# Side-chain substitutions in a minibinder against an HPt domain

The site on this target, an HPt domain-containing protein, poses a problem of mixed chemistry. Its largely helical surface sets leucine, valine, methionine and isoleucine side chains among acidic, basic and uncharged polar ones. A binder must cover the nonpolar patches without depriving the neighbouring polar groups of partners.

Target sequence: MTDKPHLDEEALAELQDVMEDEFEVLIQTYLADSRTRLDSLRQNLEAGDADAFAKTAHSFKGSCINIGAPCLGALCMEAEQAGKAGNLDEAEPIVEAIEVEFSEVTTRLKSFGEST

Starting sequence of the 93-residue minibinder: SGFFRPFRRAFRAIARILRKVKKILELLVDVIIILTLSVDDEEGKEEVEDLFDEAEEEVKDDEDSDEAERLIDEAKDEFEEEFDEYIRDYNNQ

The two are predicted to dock like this:
Amino acid sequence: MTDKPHLDEEALAELQDVMEDEFEVLIQTYLADSRTRLDSLRQNLEAGDADAFAKTAHSFKGSCINIGAPCLGALCMEAEQAGKAGNLDEAEPIVEAIEVEFSEVTTRLKSFGEST
Amino acid sequence: SGFFRPFRRAFRAIARILRKVKKILELLVDVIIILTLSVDDEEGKEEVEDLFDEAEEEVKDDEDSDEAERLIDEAKDEFEEEFDEYIRDYNNQ
């Protein structure tokens, strides 16, 4: 019973209040960076580079927590653990789950501020 | 809470600055973006430190510069402490 929310909306509201008109820049930068990190996870997995995979997952986890995406952050933590264990056989379904959750986070970040 | 933010104290210190000193918003937005993307090396750390120094220079000649400078120094100190914690946690996992 411990589903994490897709977005921490209170944290996002604090960022939005502070950043005013620049909040959209933060969101777009996060989304672009996250796509780059997701592509890197795929590349690291295909290369069998467990160390690079774990490092990328760790950074991705950090940015998810900072933006207020705890569910995506938890998936990144699972990926990090698989990479640290050298267990890339189990990493494919984790990366697939990250892709699905990132799509959900993308939609919700773009809609932030609406009643949902 | 249940969430961990690597740079939570630095974020909050920056928010305190921006509620009082709007003229440096663009500089501190750049800091917020870098922190959000998880700065993890010395080059990124120096970039953040340079932006704080630039923000301090922007306010230096203001009538109330002492308070703004102190707040910026506090945010820089929180960032440096949290960066050290972040690097240490990463290396120990």
């Amino acid at each position: 019973m411990t589903d994490k929310p897709h977005l921490d909306e209170e944290a996002l509201a604090e960022l939005q209040d502070v950043m005013e008109d620049e909040f959209e820049v933060l969101i777009q930068t996060y989304l672009a960076d996250s796509r780059t990190r997701l592509d890197s996870l795929r590349q690291n997995l295909e290369a069998g580079d467990a160390d690079a995979f774990a490092k990328t997952a760790h950074s991705f986890k950090g940015s998810c927590i900072n933006i207020g995406a705890p569910c995506l952050g938890a998936l990144c933590m699972e990926a990090e653990q698989a990479g640290k264990a050298g267990n890339l056989d189990e990493a494919e379904p984790i990366v697939e789950a990250i892709e699905v959750e990132f799509s959900e986070v993308t939609t919700r970040l773009k809609s932030f501020g609406e009643s949902t | 809470s249940g969430f961990f933010r690597p740079f939570r104290r630095a974020f909050r210190a920056i928010a305190r600055i921006l509620r009082k000193v709007k003229k440096i918003l663009e500089l501190l937005v750049d800091v917020i973006i870098i922190l959000t993307l998880s700065v993890d090396d010395e080059e990124g750390k120096e970039e953040v430190e340079d932006l704080f120094d630039e923000a301090e220079e922007e306010v230096k000649d203001d009538e109330d510069s002492d308070e703004a400078e102190r707040l910026i120094d506090e945010a820089k100190d929180e960032f440096e402490e949290e960066f050290d914690e972040y690097i240490r946690d990463y290396n120990n996992q």

All structures and binding changes described here are computational predictions rather than experimental observations. Each trial makes substitutions in the binder and is compared with the parent sequence, the best design up to that point.

## Tyrosine in place of Phe11

Introduced into this binder, tyrosine in place of Phe11 is predicted to be a neutral change for binding. Either ring, projecting from helix 1, packs against target Leu15, so the added hydroxyl appears tolerated but brings no new partner. Elsewhere, binder Arg12 loses its salt bridge to target Glu14. The parent sequence stays unchanged.

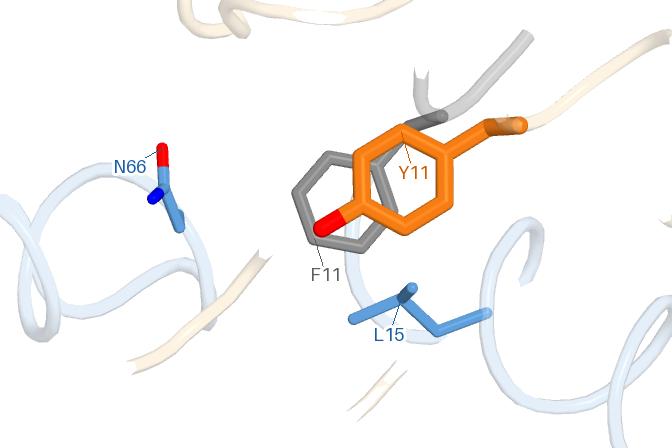
Tyrosine in place of Phe11 near target Leu15 and Asn66, with the old side chain gray, the new one orange and target residues blue. Dashes in these pictures mark polar contacts in a single prediction; the text follows the consensus of the predictions, so the two can differ.

## Phenylalanine in place of Lys22, isoleucine in place of Thr36

Incorporating phenylalanine in place of Lys22 and isoleucine in place of Thr36 is expected to reduce affinity. In the parent, loop residue Lys22 forms a salt bridge with target Glu20, while Thr36 in helix 2 lies against target Leu26, Asn66 and Ile67. Phenylalanine cannot keep that charge pair, but the variant has no reliable bound structure and the two effects cannot be separated. Neither substitution is kept.

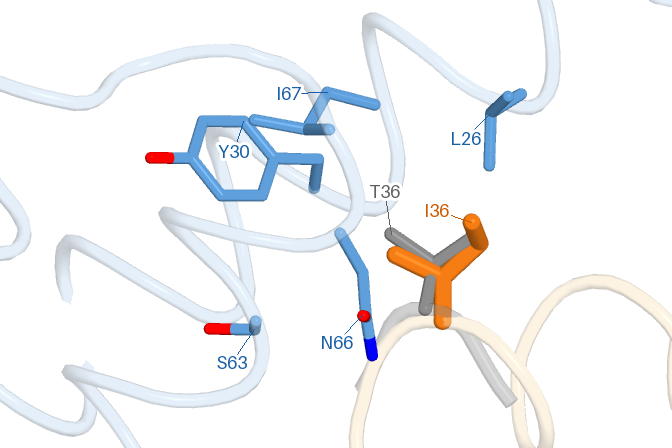
Isoleucine in place of Thr36, with target Leu26, Tyr30, Ser63, Asn66 and Ile67.

## Tryptophan in place of Phe7

The bottom line on tryptophan in place of Phe7 is poorer predicted binding. Phe7, in the N-terminal loop, only grazes target Asn66, and the variant's placement is uncertain. The larger ring may be hard to accommodate, although so slight a contact explains little. Phe7 stays.

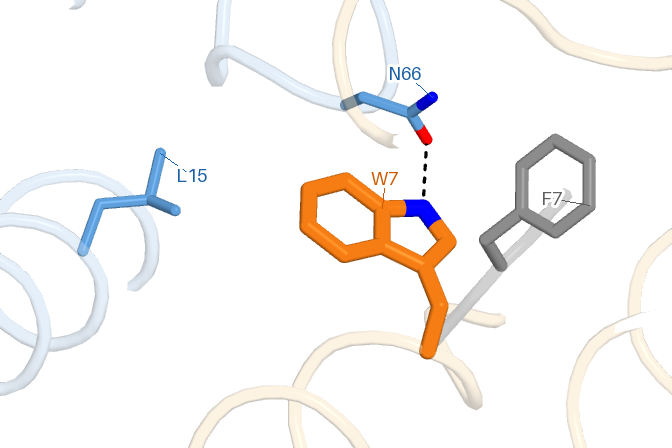
Tryptophan in place of Phe7, beside target Leu15 and Asn66.

## Threonine in place of Ile33, leucine in place of Tyr86

Introduced together, threonine in place of Ile33 and leucine in place of Tyr86 are a predicted setback for binding. Ile33 in helix 2 rests on target Leu26 and Thr29, and Tyr86 in helix 4 on target His58. The variant cannot be positioned with confidence. One substitution shrinks a nonpolar surface and the other removes an aromatic ring, so either could be responsible. Both are discarded.

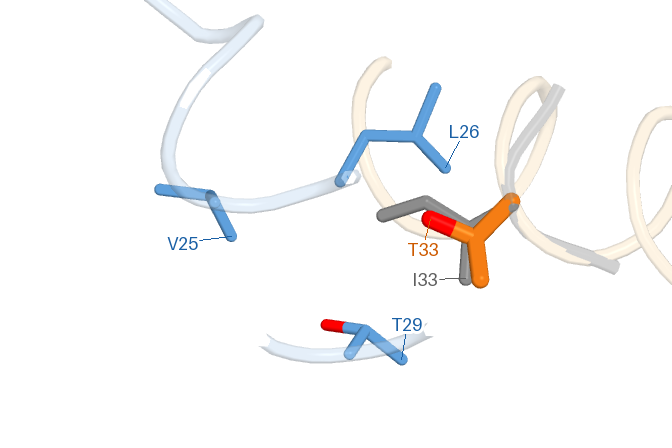
Threonine in place of Ile33, with target Val25, Leu26 and Thr29.

## Tyrosine in place of Phe3

Incorporating tyrosine in place of Phe3 is predicted to boost affinity. Phenylalanine at this loop position packs against target Pro70, whereas tyrosine also reaches target Lys4 and Ile65. It plausibly suits this partly polar edge because it keeps a ring for the proline while offering a tip compatible with water and polar groups. Tyr3 enters the parent sequence.

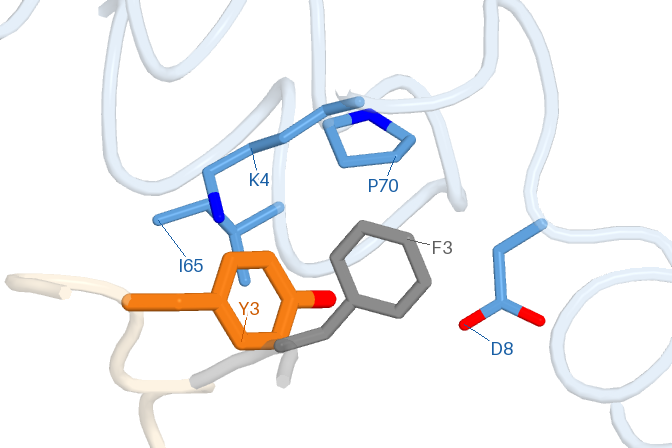
Tyrosine in place of Phe3, the two designs superimposed, with target Lys4, Asp8, Ile65 and Pro70.

## Leucine in place of Ile32, lysine in place of Tyr90

The bottom line on leucine in place of Ile32 with lysine in place of Tyr90 is much poorer predicted binding. Ile32 in helix 2 contacts target Met19. Tyr90 in helix 4 lies against target His58, Glu80 and Lys84, with a backbone hydrogen bond to the last. No dependable complex emerges for the variant. Trading a ring for a positive charge near a target lysine could be costly, as could altered branching at position 32. The parent is retained.

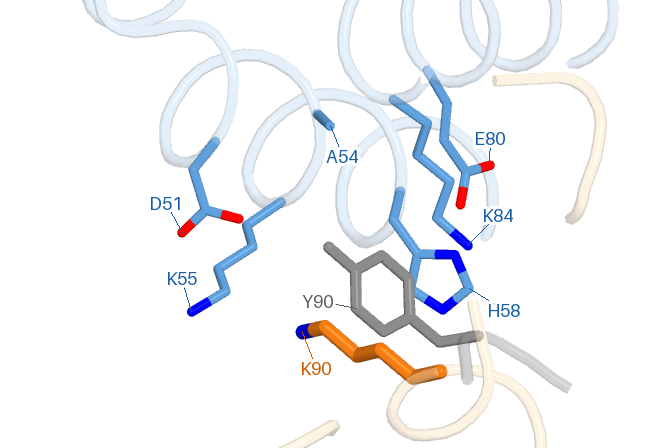
Lysine in place of Tyr90, overlaid on the parent complex near target Lys55, His58, Glu80 and Lys84.

## Phenylalanine in place of Ile32

Introduced into this binder, phenylalanine in place of Ile32 is a large predicted setback for binding. The parent's isoleucine packs on target Met19, while the variant has no well-defined binding mode. Both side chains are hydrophobic, which suggests that shape matters here and that a rigid ring fits poorly. Ile32 remains.

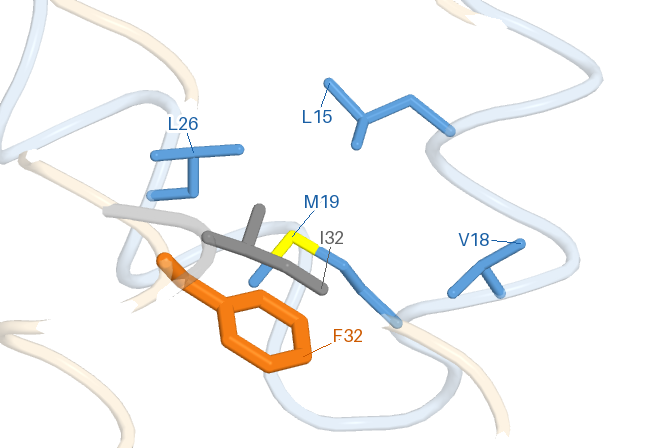
Phenylalanine in place of Ile32, with target Leu15, Val18, Met19 and Leu26.

## Isoleucine in place of Tyr3, asparagine in place of Leu37

Incorporating isoleucine in place of Tyr3 and asparagine in place of Leu37 is expected to reduce affinity sharply. The first removes the ring that meets target Lys4, Ile65 and Pro70. The second puts a polar amide in helix 2, where leucine lies against target Asp33 and makes a backbone hydrogen bond with target Arg37. The variant's position is unresolved, and the loss cannot be assigned to either substitution. Neither is carried forward.

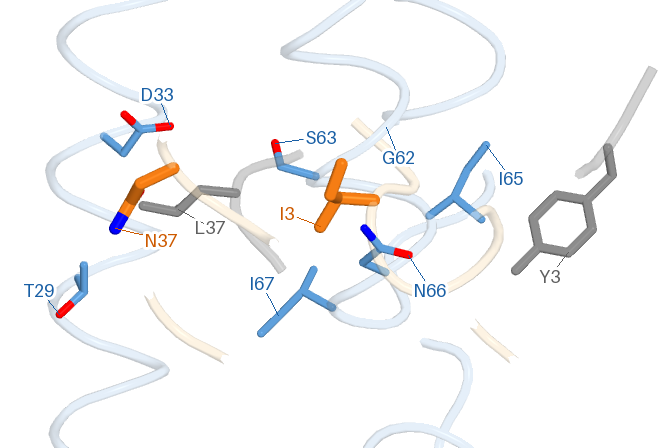
Asparagine in place of Leu37 and isoleucine in place of Tyr3, overlaid on the parent complex near target Thr29, Asp33, Ile65 and Asn66.

## Glutamine in place of Tyr86

The bottom line on glutamine in place of Tyr86 is far weaker predicted binding. Tyrosine presents a broad, flat face to target His58, and a flexible amide probably cannot reproduce that packing. No trustworthy structure of the variant complex is available to confirm this. Tyr86 is kept.

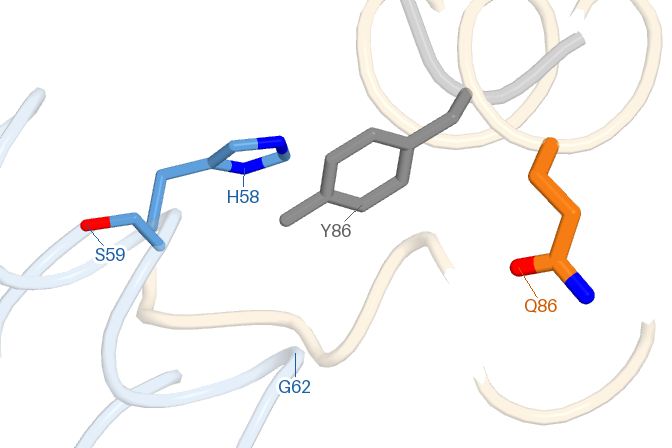
Glutamine in place of Tyr86, overlaid on the parent complex with target His58, Ser59 and Gly62.

## Histidine in place of Leu37

Introduced into this binder, histidine in place of Leu37 is predicted to be a major setback for binding. Leucine sits against target Asp33, with a backbone hydrogen bond to target Arg37, and the variant finds no convincing placement. Despite these charged neighbours, the position seems to prefer an aliphatic side chain to a polar ring. The parent stands.

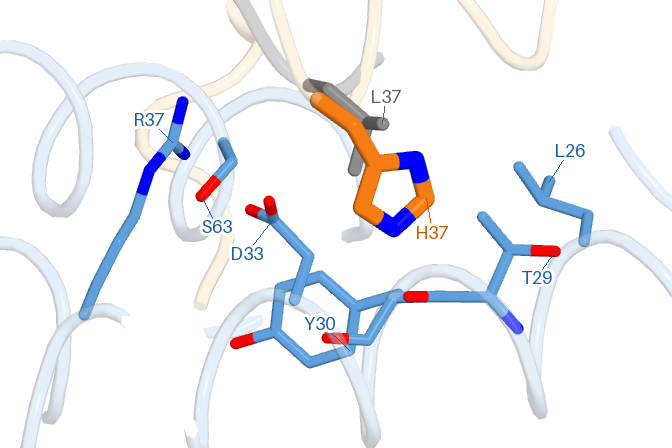
Histidine in place of Leu37, overlaid on the parent complex near target Thr29, Tyr30, Asp33 and Arg37.

## Valine in place of Tyr86

Incorporating valine in place of Tyr86 is expected to lower affinity greatly. The variant's orientation is uncertain, but valine is probably too short to replace the ring against target His58, and it is also a poor helix former. Taken with the glutamine result, this suggests that neither polarity nor hydrophobicity alone replaces the aromatic side chain. Tyr86 stays.

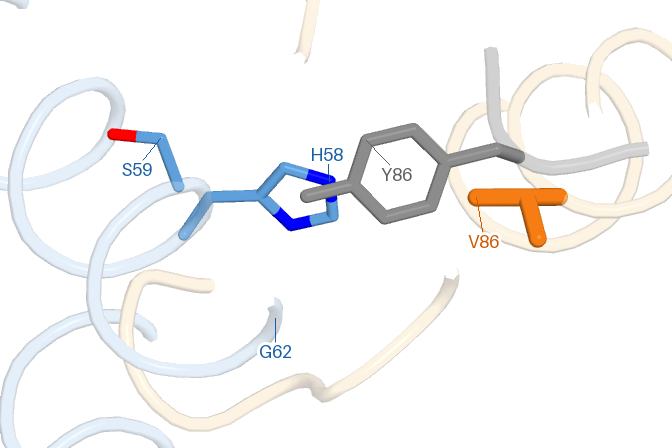
Valine in place of Tyr86, overlaid on the parent complex with target His58, Ser59 and Gly62.

## Methionine in place of Arg19

The bottom line on methionine in place of Arg19 is poorer predicted binding. This helix 1 arginine forms a salt bridge with target Asp17 in the starting design, but only brushes target Asp17 and Val18 in the current parent. The variant yields no reliable complex. Losing a positive charge near an acidic stretch may matter, though the contacts do not establish it. Arg19 is retained.

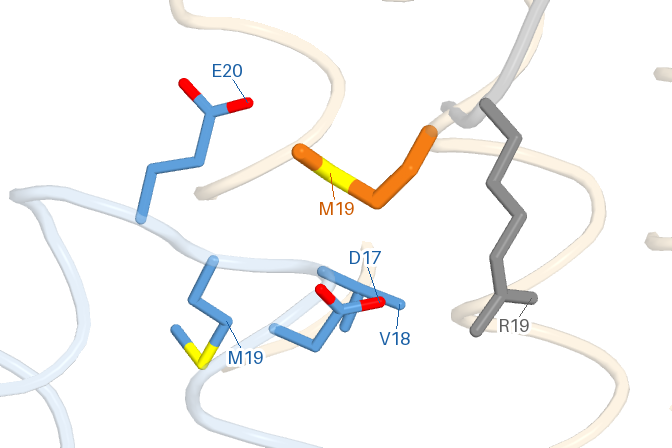
Methionine in place of Arg19, overlaid on the parent complex near target Asp17, Val18, Met19 and Glu20.

## Isoleucine in place of Leu35, leucine in place of Asn91

Introduced together, isoleucine in place of Leu35 and leucine in place of Asn91 are a large predicted improvement for binding. In helix 2, Leu35 makes a backbone hydrogen bond with target Asn66, which Ile35 only skims. In helix 4, Asn91 has no consistent target partner, whereas Leu91 packs against target His58 and makes a backbone hydrogen bond with target Lys61.

The binder also shifts on the target. Its Arg5 gains a salt bridge to target Glu14, Leu37 meets target Thr29, and Asp40 forms a hydrogen bond to target Ser59. In exchange, Arg5 loses its hydrogen bond to the backbone of target Asn66, Ser38 leaves target Gly62, and Tyr90 leaves target His58. A nonpolar anchor on the histidine is an attractive explanation, but neither substitution can be credited alone. Both enter the parent sequence.

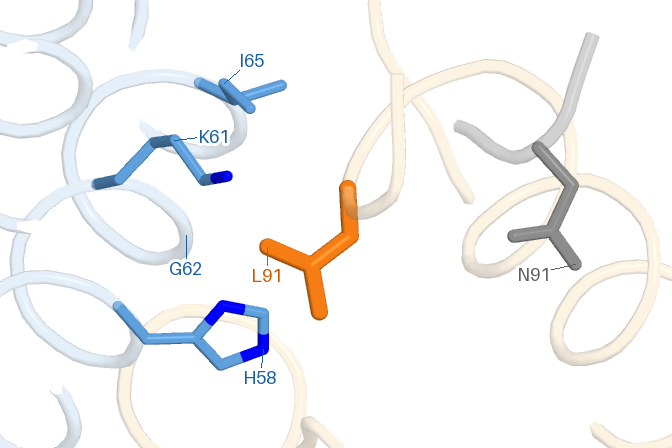
Leucine in place of Asn91, the two designs superimposed, with target His58, Lys61, Gly62 and Ile65.

## Tyrosine in place of Ile35

Incorporating tyrosine in place of Ile35 is predicted to reduce affinity severely. Ile35 has only marginal contact with target Asn66, and the variant cannot be placed with any certainty. Direct contacts do not explain the loss, though a bulky ring might disturb the binder's own packing. Ile35 remains.

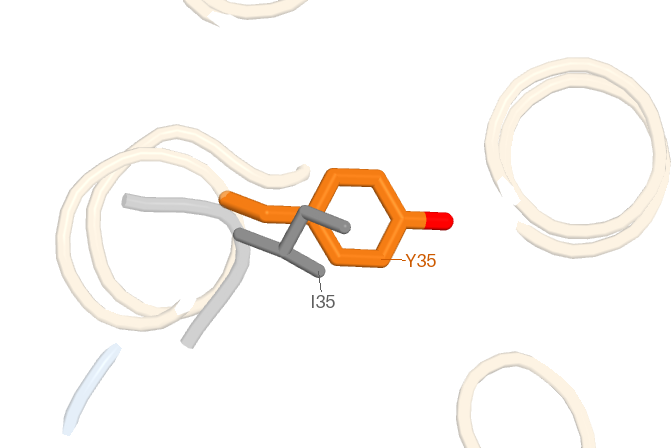
Tyrosine in place of Ile35, with no target residue close enough to be drawn.

## Asparagine in place of Ser1, leucine in place of Ile35

The bottom line on asparagine in place of Ser1 with leucine in place of Ile35 is much poorer predicted binding. Ser1, at the tip of the N-terminal loop, barely reaches target Glu10, and Ile35 is similarly peripheral to target Asn66. The variant lacks a credible bound structure. Restoring Leu35 may undo part of the earlier gain, but the accompanying substitution prevents that conclusion. Both are dropped.

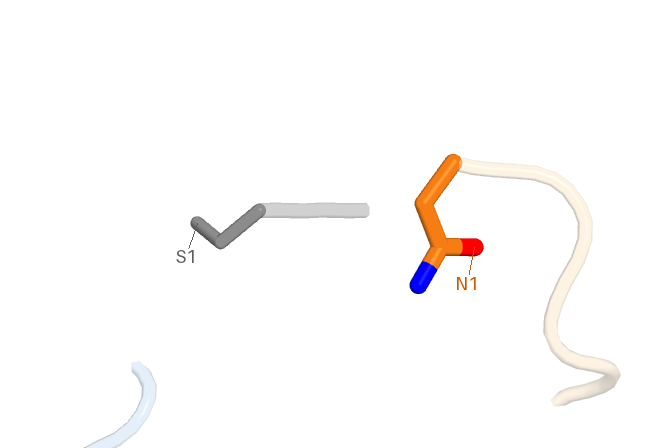
Asparagine in place of Ser1, overlaid on the parent complex, with no target residue near enough to appear.

## Histidine in place of Leu37, with Ile35 and Leu91 present

Introduced into this newer parent, histidine in place of Leu37 is again a large predicted setback for binding. Leucine now packs against target Thr29 and Tyr30 and keeps its backbone hydrogen bond with target Arg37, while the variant's placement is doubtful. The same result in both backgrounds supports a preference for nonpolar packing here. Leu37 is kept.

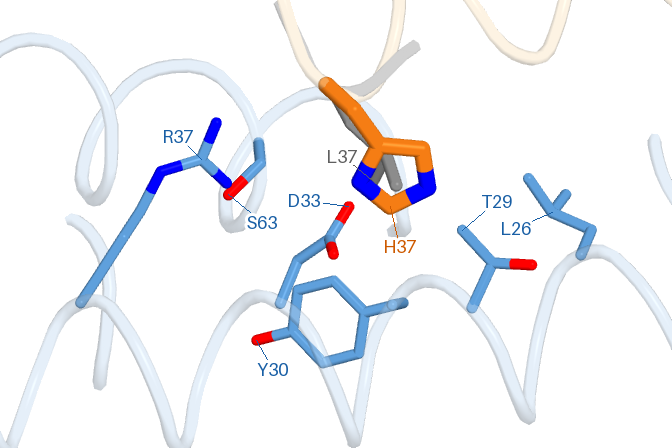
Histidine in place of Leu37, with target Leu26, Thr29, Tyr30, Asp33 and Arg37.

## Asparagine in place of Pro6

Incorporating asparagine in place of Pro6 is expected to cut affinity substantially. Proline rests on target Ile65 and restricts the backbone of the binder's N-terminal loop. Asparagine is more polar and more flexible, so it may weaken both packing and loop order, although the variant's structure is too uncertain to show this. Pro6 stays.

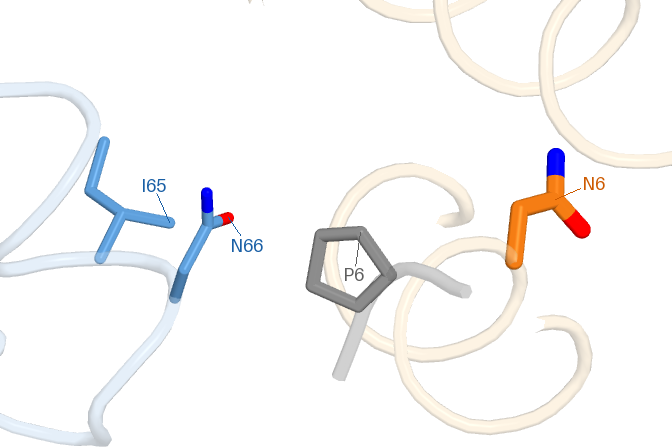
Asparagine in place of Pro6, beside target Ile65 and Asn66.

## Isoleucine in place of Leu91

The bottom line on isoleucine in place of Leu91 is weaker predicted binding. Isoleucine still packs against target His58 but lacks the backbone hydrogen bond with target Lys61. Binder Tyr86 also loses its packing and hydrogen bond with target Asn66, while binder Leu25 gains contact with target Glu22. Branching closer to the backbone may seat helix 4 less well. Leu91 is retained.

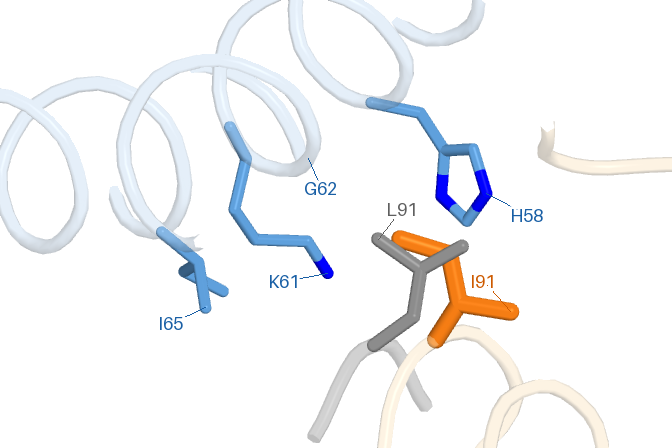
Isoleucine in place of Leu91, with target His58, Lys61, Gly62 and Ile65.

## Isoleucine in place of Thr36

Introduced into this binder, isoleucine in place of Thr36 is a predicted improvement for binding. Threonine packs on target Leu26 and Asn66, with a backbone hydrogen bond to the latter. Isoleucine preserves these interactions and extends to target Leu15 and Ile67, while binder Tyr3 gains contact with target Pro70. The larger, nonpolar side chain probably fills this hydrophobic recess more completely. Its earlier loss alongside Phe22 may therefore reflect that partner substitution or the different parent. Ile36 is carried forward.

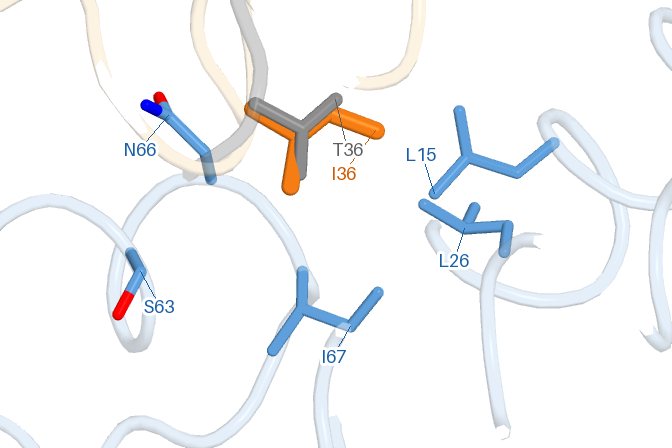
Isoleucine in place of Thr36, with target Leu15, Leu26, Ser63, Asn66 and Ile67.

## The resulting design

The best design overall carries Tyr3, Ile35, Ile36 and Leu91. It is predicted to bind far better than the starting sequence, and its interface is modelled with confidence.

Final sequence: SGYFRPFRRAFRAIARILRKVKKILELLVDVIIIIILSVDDEEGKEEVEDLFDEAEEEVKDDEDSDEAERLIDEAKDEFEEEFDEYIRDYLNQ

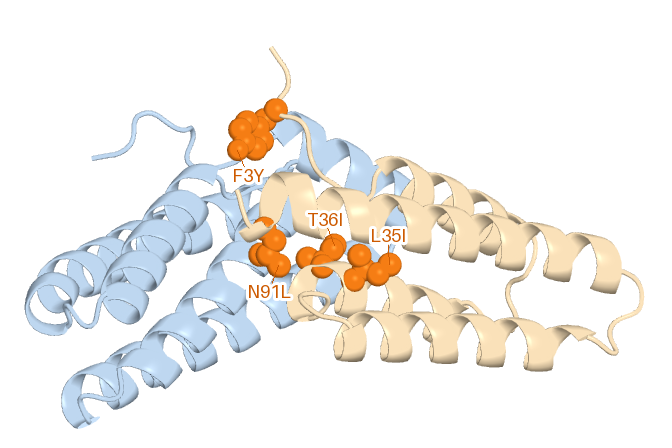
The whole final complex, with the target pale blue, the binder pale orange and side chains that differ from the start as orange spheres.

## What this target wants from a binder

The predictions favor an aliphatic face on helix 2. Binder Ile36 sits among target Leu15, Leu26, Asn66 and Ile67, flanked by Ile32 on target Met19, Ile33 on target Leu26 and Thr29, and Leu37 on target Thr29, Tyr30 and Asp33. Isoleucine is the best-supported choice at position 35, despite little side-chain contact with the target.

On helix 4, they favor leucine at position 91 against target His58 and tyrosine at 86, which finally hydrogen-bonds to target Asn66 and the backbone of target Gly62. Near the binder's N terminus, they favor Tyr3 against target Pro70, Pro6 against target Ile65, Phe7 against target Asn66, and either phenylalanine or tyrosine at 11 against target Leu15. Binder Arg5 and Arg8 pair with target Glu14 in the final model, though neither is tested by substitution.

The predictions disfavor bulkier rings at binder positions 7, 32 and 35, histidine at 37, asparagine at 6, methionine at 19, glutamine or valine at 86, and isoleucine at 91. Added hydrophobicity appears useful only where the side chain's shape also fits.